# Side-chain swaps in a minibinder against a TonB C-terminal domain

A glutamate in a target loop, flanked by arginines from the binder, marks this site on a TonB C-terminal domain-containing protein from Bacteroidota. The 83-residue minibinder lays its helices around that loop and pairs a strand with the edge of the target's β-sheet. All structures and effects described here are predicted by models, and none has been checked by experiment.

Target sequence: MKAYIPVVMVVGLSGCRSMFAADEYSGFRDEISRTISYPEFARKNYLEGIVNVDISTDKSGRVLVFESNATHPGLLEYVIDQIKRIVLIGTEFSEKQFRLILKFIMY

Starting binder: QPNLPAVEIVVYQPPRPPEQDDSLPGLQRRLAIQQQQLRDAEEAAARNARSDPGFAEENAEFARRILRRIRRLRRQIRRARAA

Computed backbone of the complex, before any changes:
Amino acid sequence: MKAYIPVVMVVGLSGCRSMFAADEYSGFRDEISRTISYPEFARKNYLEGIVNVDISTDKSGRVLVFESNATHPGLLEYVIDQIKRIVLIGTEFSEKQFRLILKFIMY
Amino acid sequence: QPNLPAVEIVVYQPPRPPEQDDSLPGLQRRLAIQQQQLRDAEEAAARNARSDPGFAEENAEFARRILRRIRRLRRQIRRARAA
Repeated sequence: MKAYIPVVMVVGLSGCRSMFAADEYSGFRDEISRTISYPEFARKNYLEGIVNVDISTDKSGRVLVFESNATHPGLLEYVIDQIKRIVLIGTEFSEKQFRLILKFIMY
Repeated sequence: QPNLPAVEIVVYQPPRPPEQDDSLPGLQRRLAIQQQQLRDAEEAAARNARSDPGFAEENAEFARRILRRIRRLRRQIRRARAA
């Protein structure tokens, strides 16, 4: 019914070690933003949360999750399920490791 | 515990039809939802403090956001009861 209006931001944050070079990882941000939307179960229940996922990619660009945590288990399950479906085409995606931080925010 | 580059994405709830129920029952239901979210976040923070200390500050900020919303809802409920 209504279009999603995702906001994608790159933030170098207070963790002092969470630095992100815009060009190197912007492709990951773009592809993940296209895949992840606010799920209906969360929308209906006014659920907000944070999901952290530590990701590696193999030579073919397939995404592997090797560590994860979240403020809500339903959001974690949703994110993991969506991420496992992503295949990233291009050498810029191969053999990388990063922490994905997803913040689900209501107005 | 290596320093990993971070990719942060904020997923906003899409615009919705007017459904915000500011009646007393609607406000009470939303308060209960937020209170459960706070409990869940606090439990996750306790669990993650041992295994992922880098997450702790983000958990704390998330919890503060929920607390501010709870305080706003409590004020709205008090106003609705006084009317």

Each mutant is built on and compared with the parent sequence, meaning the best design so far. Swapped residues always belong to the binder.

## Pro5→Phe

Pro5, just before the binder's strand, rests on target Tyr25 and Phe98 and pairs its backbone with Arg99. With phenylalanine the modelled interaction gets weaker, so proline stays. The mutant has no reliable pose, leaving the cause uncertain, though proline's rigidity may help position the strand.

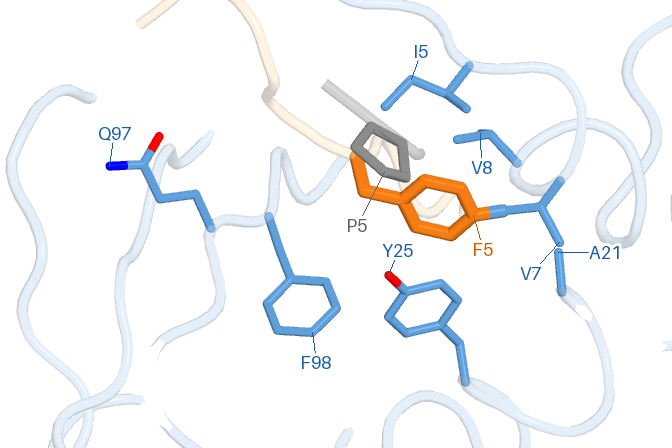
Pro5→Phe near target Tyr25, Gln97 and Phe98, with the old side chain gray, the new one orange and target residues blue. Dashes in these pictures mark polar contacts in a single prediction; some don't hold up in repeat predictions, and the text doesn't count them.

## Val10→Tyr + Phe62→Asp

Val10, on the strand, touches target Ile105, while Phe62, on the second helix, covers target Glu48, Gly49 and Ile50. The pair is expected to reduce affinity and is dropped. No dependable pose emerges. Aspartate might be repelled by Glu48, but the tyrosine could also be responsible.

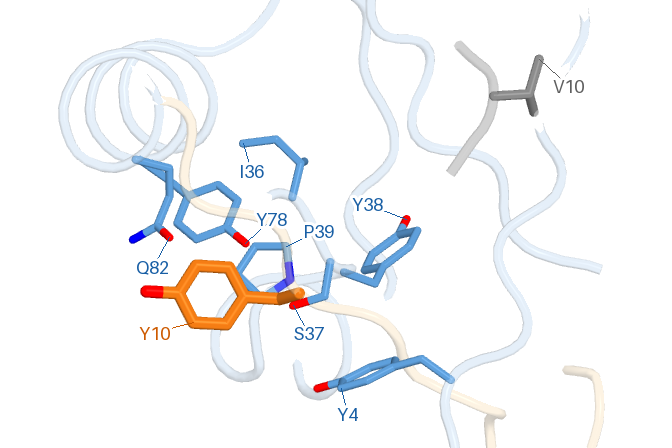
Val10→Tyr overlaid on the parent's pose, with target Ile36, Ser37 and Tyr38.

## Arg16→Asn + Gln37→His

Arg16, in the loop after the strand, lies against the similarly charged target Arg43. Gln37, on the first helix, touches target Leu47 and hydrogen-bonds to the backbone of Tyr46 and Glu48. The modelled interaction gets much stronger, and this mutant becomes the parent sequence.

Asn16 hydrogen-bonds to Arg43 through its backbone, and binder Pro18 now meets that arginine too. His37 keeps the Leu47 contact without glutamine's hydrogen bonds. Relief of charge repulsion is a plausible reason, although neither swap is tested alone.

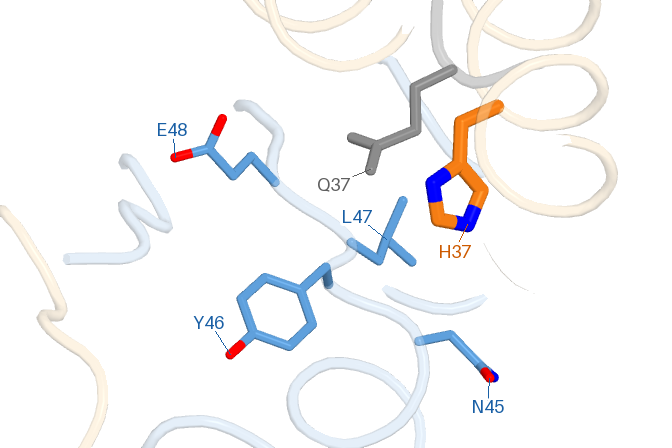
Gln37→His beside target Asn45, Tyr46, Leu47 and Glu48.

## Glu8→Asp + Asp52→Gln

Glu8, on the strand, touches target Ile101 and forms a salt bridge with Lys103. Asp52, between the helices, bridges to target Arg99 and hydrogen-bonds to Asn69. These swaps are expected to reduce affinity sharply, and neither is kept. The salt bridges disappear, probably because Asp8 is too short and Gln52 is uncharged. New contacts from Gln52 to target Glu67 and Ser68 apparently cannot compensate.

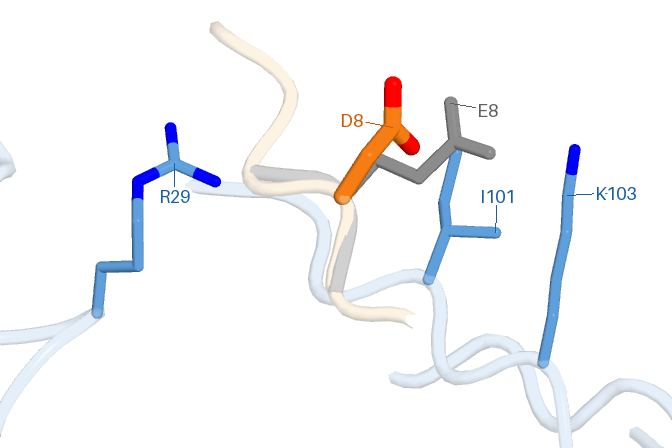
Glu8→Asp with target Arg29, Ile101 and Lys103.

## Asn59→Ala + Phe62→Ile

On the second helix, Asn59 only grazes target Thr71, while Phe62 lies over Glu48, Gly49, Ile50 and Ile105 of the target. A stronger modelled interaction results, and both swaps are carried forward. Ala59 remains peripheral, and Ile62 retains all these partners except Ile105. A compact, branched side chain may fit this surface more easily, and alanine may steady the helix, but their contributions cannot be separated.

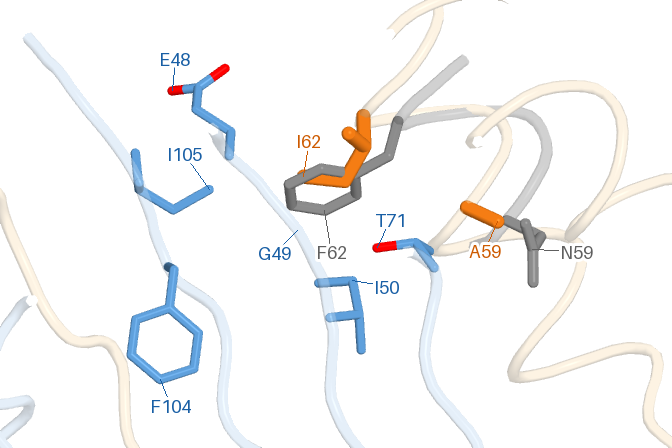
Asn59→Ala + Phe62→Ile near target Glu48, Gly49, Ile50 and Thr71.

## Val11→Ala + Pro18→Tyr

Val11, just past the strand, nestles among target Ser37, Tyr38 and Phe104, and loop residue Pro18 meets target Arg43 and Tyr46. Expected affinity is about the same, so the parent sequence stands. Ala11 keeps its backbone pairing but loses Ser37 and Tyr38, while Tyr18 adds contacts with target Glu40 and Lys44. The loss and gain may cancel.

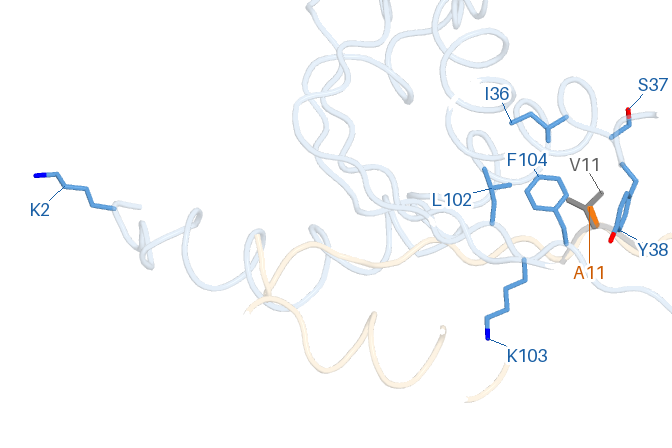
Val11→Ala among target Ser37, Tyr38 and Phe104.

## Tyr12→Arg + Ile62→Glu

Loop residue Tyr12 leans on target Ile105 and Tyr107, and Ile62 covers target Glu48 through Ile50. Here the modelled interaction gets far weaker, and the mutant is set aside. Arg12 retains only Tyr107. Glu62 loses Ile50 and brings a negative charge beside Glu48, while binder Arg65 lets go of target Ile105 and Met106. Repulsion between the glutamates seems likely, though Arg12 may contribute.

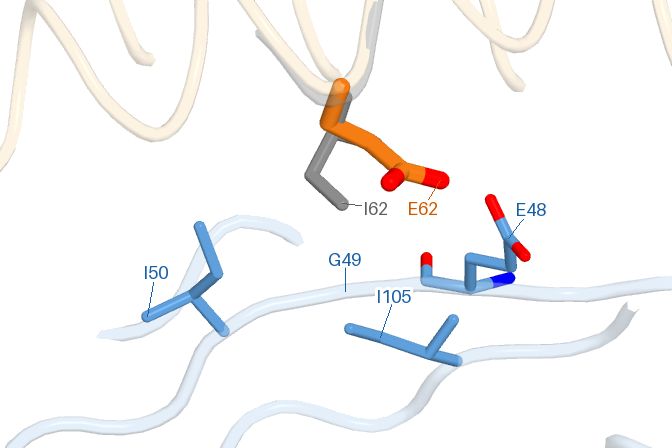
Ile62→Glu with target Glu48, Gly49, Ile50 and Ile105.

## Ile33→Ala + Glu58→Val

Ile33, on the first helix, contacts target Asn45. Glu58, on the second, touches target Ile50 and forms a salt bridge with Lys103. The combination is expected to reduce affinity and is not adopted. Ala33 hardly reaches Asn45, and Val58 touches Lys103 without pairing with its charge, a role that binder Glu61 takes over. Poorer packing around Asn45 may therefore matter more than the lost charge.

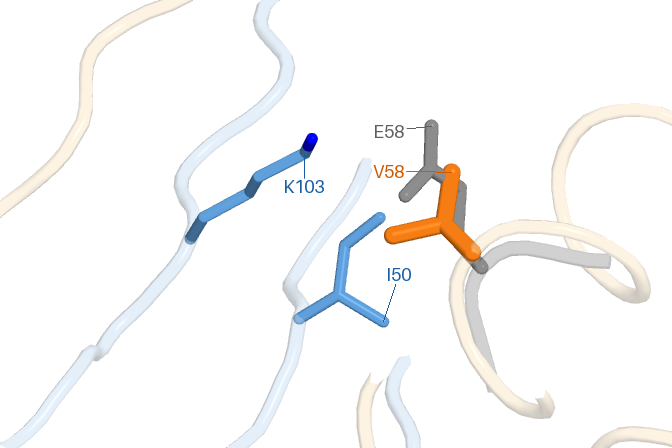
Glu58→Val next to target Ile50 and Lys103.

## Arg65→Glu

From the second helix, Arg65 forms a salt bridge with target Glu48, rests on Ile105 and hydrogen-bonds to the Met106 backbone. Reversing its charge makes the modelled interaction much weaker, so arginine stays. The mutant cannot be placed with confidence, but an acid here would presumably turn attraction to Glu48 into repulsion.

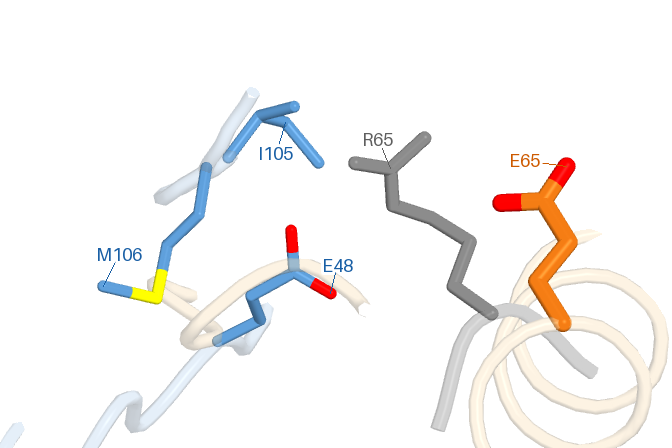
Arg65→Glu overlaid on the parent's pose, with target Glu48, Ile105 and Met106.

## Tyr12→Lys

Tyr12 still lies against target Ile105 and Tyr107. Lysine is expected to enhance affinity, and it joins the parent sequence. The loop changes partners: Lys12 pairs its backbone with target Tyr38, and binder Val11 reaches target Leu102, while Val11 and binder Gln13 give up backbone-to-backbone bonds with Ile105. Since lysine forms no salt bridge, the benefit probably comes from this rearrangement.

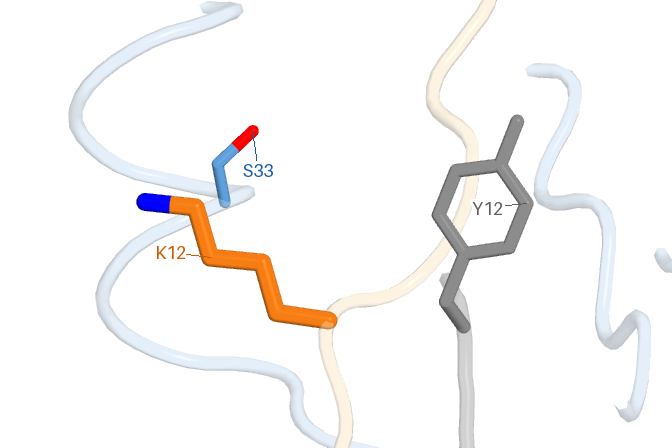
Tyr12→Lys near target Ser33, with the earlier binder overlaid on the mutant's pose.

## Pro5→Leu + Arg69→Val

Pro5 sits on target Tyr25. Arg69, on the second helix, touches target Tyr46 and forms a salt bridge with Glu48. The modelled interaction weakens greatly, and both swaps are discarded. Leu5 keeps proline's contacts and adds target Phe98, but Val69 has no lasting partner. The missing salt bridge is a likely cause, although binder Val7 also slips off Tyr25 and Phe98, so leucine may disturb the strand.

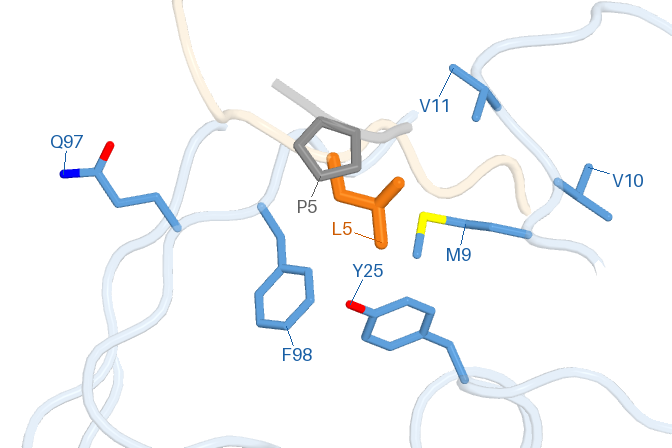
Pro5→Leu beside target Tyr25, Gln97 and Phe98.

## Gln13→Ile + Pro18→Gln

Loop residue Gln13 touches target Tyr38 and Tyr107 and hydrogen-bonds to Arg43 and the Ile105 backbone. Pro18 lies against target Arg43, Tyr46 and Met106. Reduced affinity is expected, leaving the parent sequence in place. Ile13 still contacts Tyr38, but Gln18 finds no stable partner and binder Lys12 loses its bond to Tyr38. Either swap could be unsettling the loop.

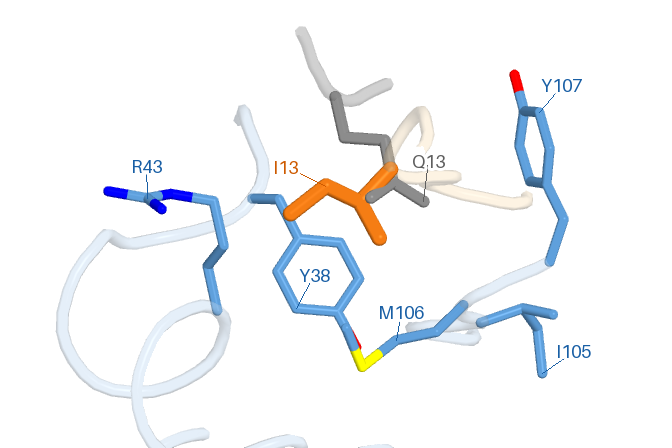
Gln13→Ile among target Tyr38, Arg43, Ile105 and Met106.

## Asn16→Gly + Ala41→Gly

Asn16 bonds to target Arg43 through its backbone, and Ala41, on the first helix, just brushes target Thr71. The modelled interaction is essentially unchanged, and the swaps are not retained. The glycines preserve these contacts, which suggests that neither side chain contributes much.

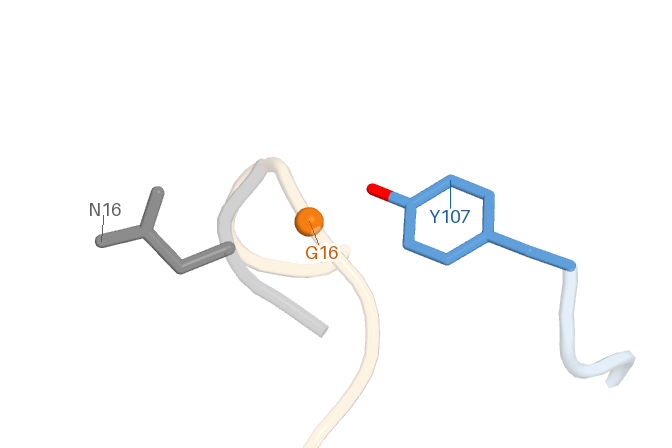
Asn16→Gly with target Tyr107.

## Phe55→Arg + Arg65→Lys

Phe55, on the second helix, spreads over target Ile50, Asn52, Asn69, Ala70 and Thr71, while Arg65 holds target Glu48, Ile105 and Met106. This mutant is expected to reduce affinity greatly and is dropped. Arg55 loses the ring's packing and approaches the positive target Arg99, and Lys65 scarcely reaches Glu48 or Ile105. Both changes plausibly hurt, since lysine keeps the charge but lacks arginine's reach and hydrogen-bonding geometry.

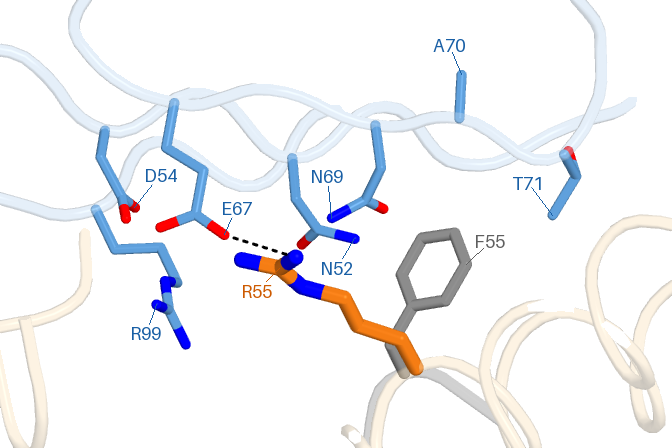
Phe55→Arg near target Asn52, Asn69, Thr71 and Arg99.

## Glu58→Leu + Ile62→Thr

Glu58 touches target Ile50 and pairs with Lys103, and Ile62 spans target Glu48 through Ile50. Little change in affinity is expected, so the parent sequence remains. Leu58 keeps Ile50 without the salt bridge, and Thr62 touches only Glu48. The lost contacts may be dispensable, or offset by new ones such as binder Val10 against Lys103.

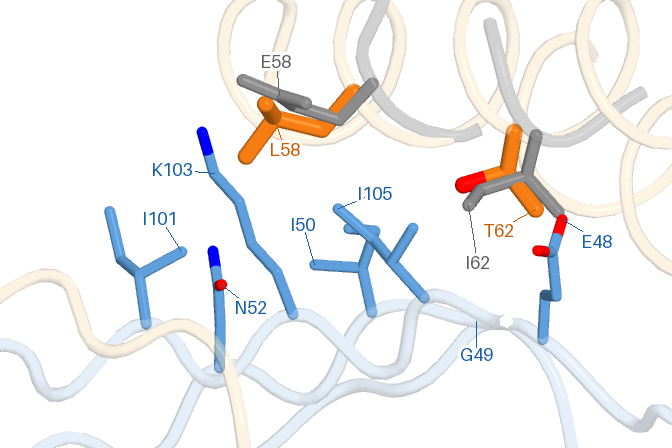
Glu58→Leu + Ile62→Thr with target Glu48, Ile50 and Lys103.

## Gln13→Arg

Gln13 connects the loop to target Tyr38, Arg43, Ile105 and Tyr107. With arginine the modelled interaction stays about level, and glutamine is kept. Arg13 touches only Tyr107, but neighbouring prolines may compensate: binder Pro14 meets target Tyr38 and Met106, and the backbone of binder Pro17 bonds to Arg43.

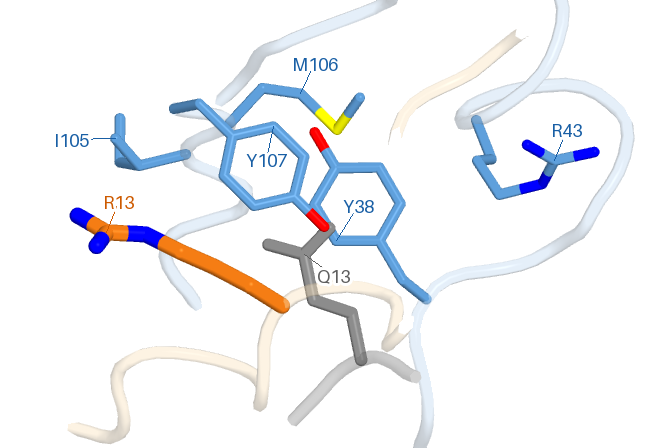
Gln13→Arg among target Tyr38, Arg43 and Tyr107.

## Leu4→Arg + Asp40→Glu

Leu4, near the binder's N-terminus, tucks against target Asp54, Phe66, Gln97 and Phe98. Asp40, on the first helix, touches target His72. The modelled interaction gets weaker, and neither swap is carried forward. Arg4 gains a salt bridge with Asp54 but leaves Phe66 and sits close to target Arg99, while Glu40 only skims target Thr71 and His72. Lost packing and charge repulsion may outweigh the new bridge.

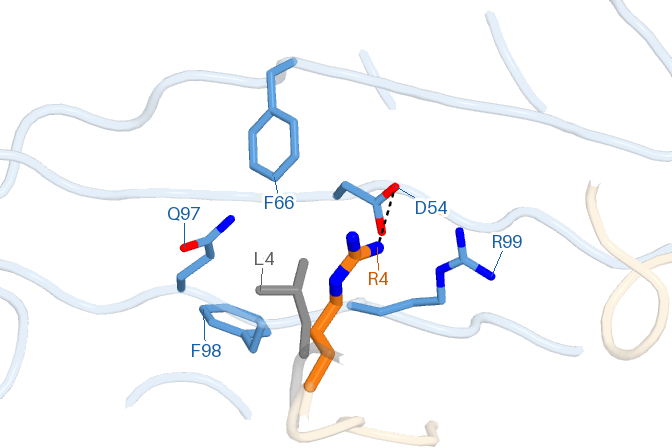
Leu4→Arg with target Asp54, Phe66, Phe98 and Arg99.

## Tyr12→Lys + Arg16→Asn + Gln37→His + Asn59→Ala + Phe62→Ile

The best design overall carries these five swaps, and its modelled interaction is far stronger than that of the starting binder.

Final binder: QPNLPAVEIVVKQPPNPPEQDDSLPGLQRRLAIQQQHLRDAEEAAARNARSDPGFAEEAAEIARRILRRIRRLRRQIRRARAA

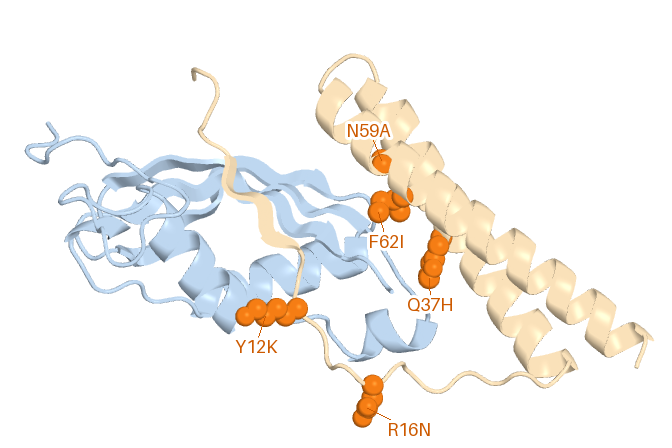
The final complex, with the target pale blue, the binder pale orange and side chains that differ from the start as orange spheres.

## What this target wants from a binder

The predictions favor a strand paired with the backbone of target Arg99, Ile101 and Lys103, with nonpolar packing from binder Leu4, Pro5, Val7, Ile9 and Val11. Binder Arg65 and Arg69 meet target Glu48, and the aromatic ring of binder Phe55 covers the patch around target Ile50 and Asn69. Acids at binder positions 8 and 52 complement target Lys103 and Arg99. Several of these preferences rest on paired swaps, whereas Pro5, Lys12 and Arg65 have support from single ones.

In the binder's loop, the models favor lysine over tyrosine at 12 and a small neutral residue at 16, the latter alongside histidine at helix position 37. Position 62 suits isoleucine and appears to tolerate threonine. The predictions argue against bulky replacements for Pro5, shorter side chains at 65 or 69, acids facing target Glu48, and positive charges pressed against target Arg43 or Arg99.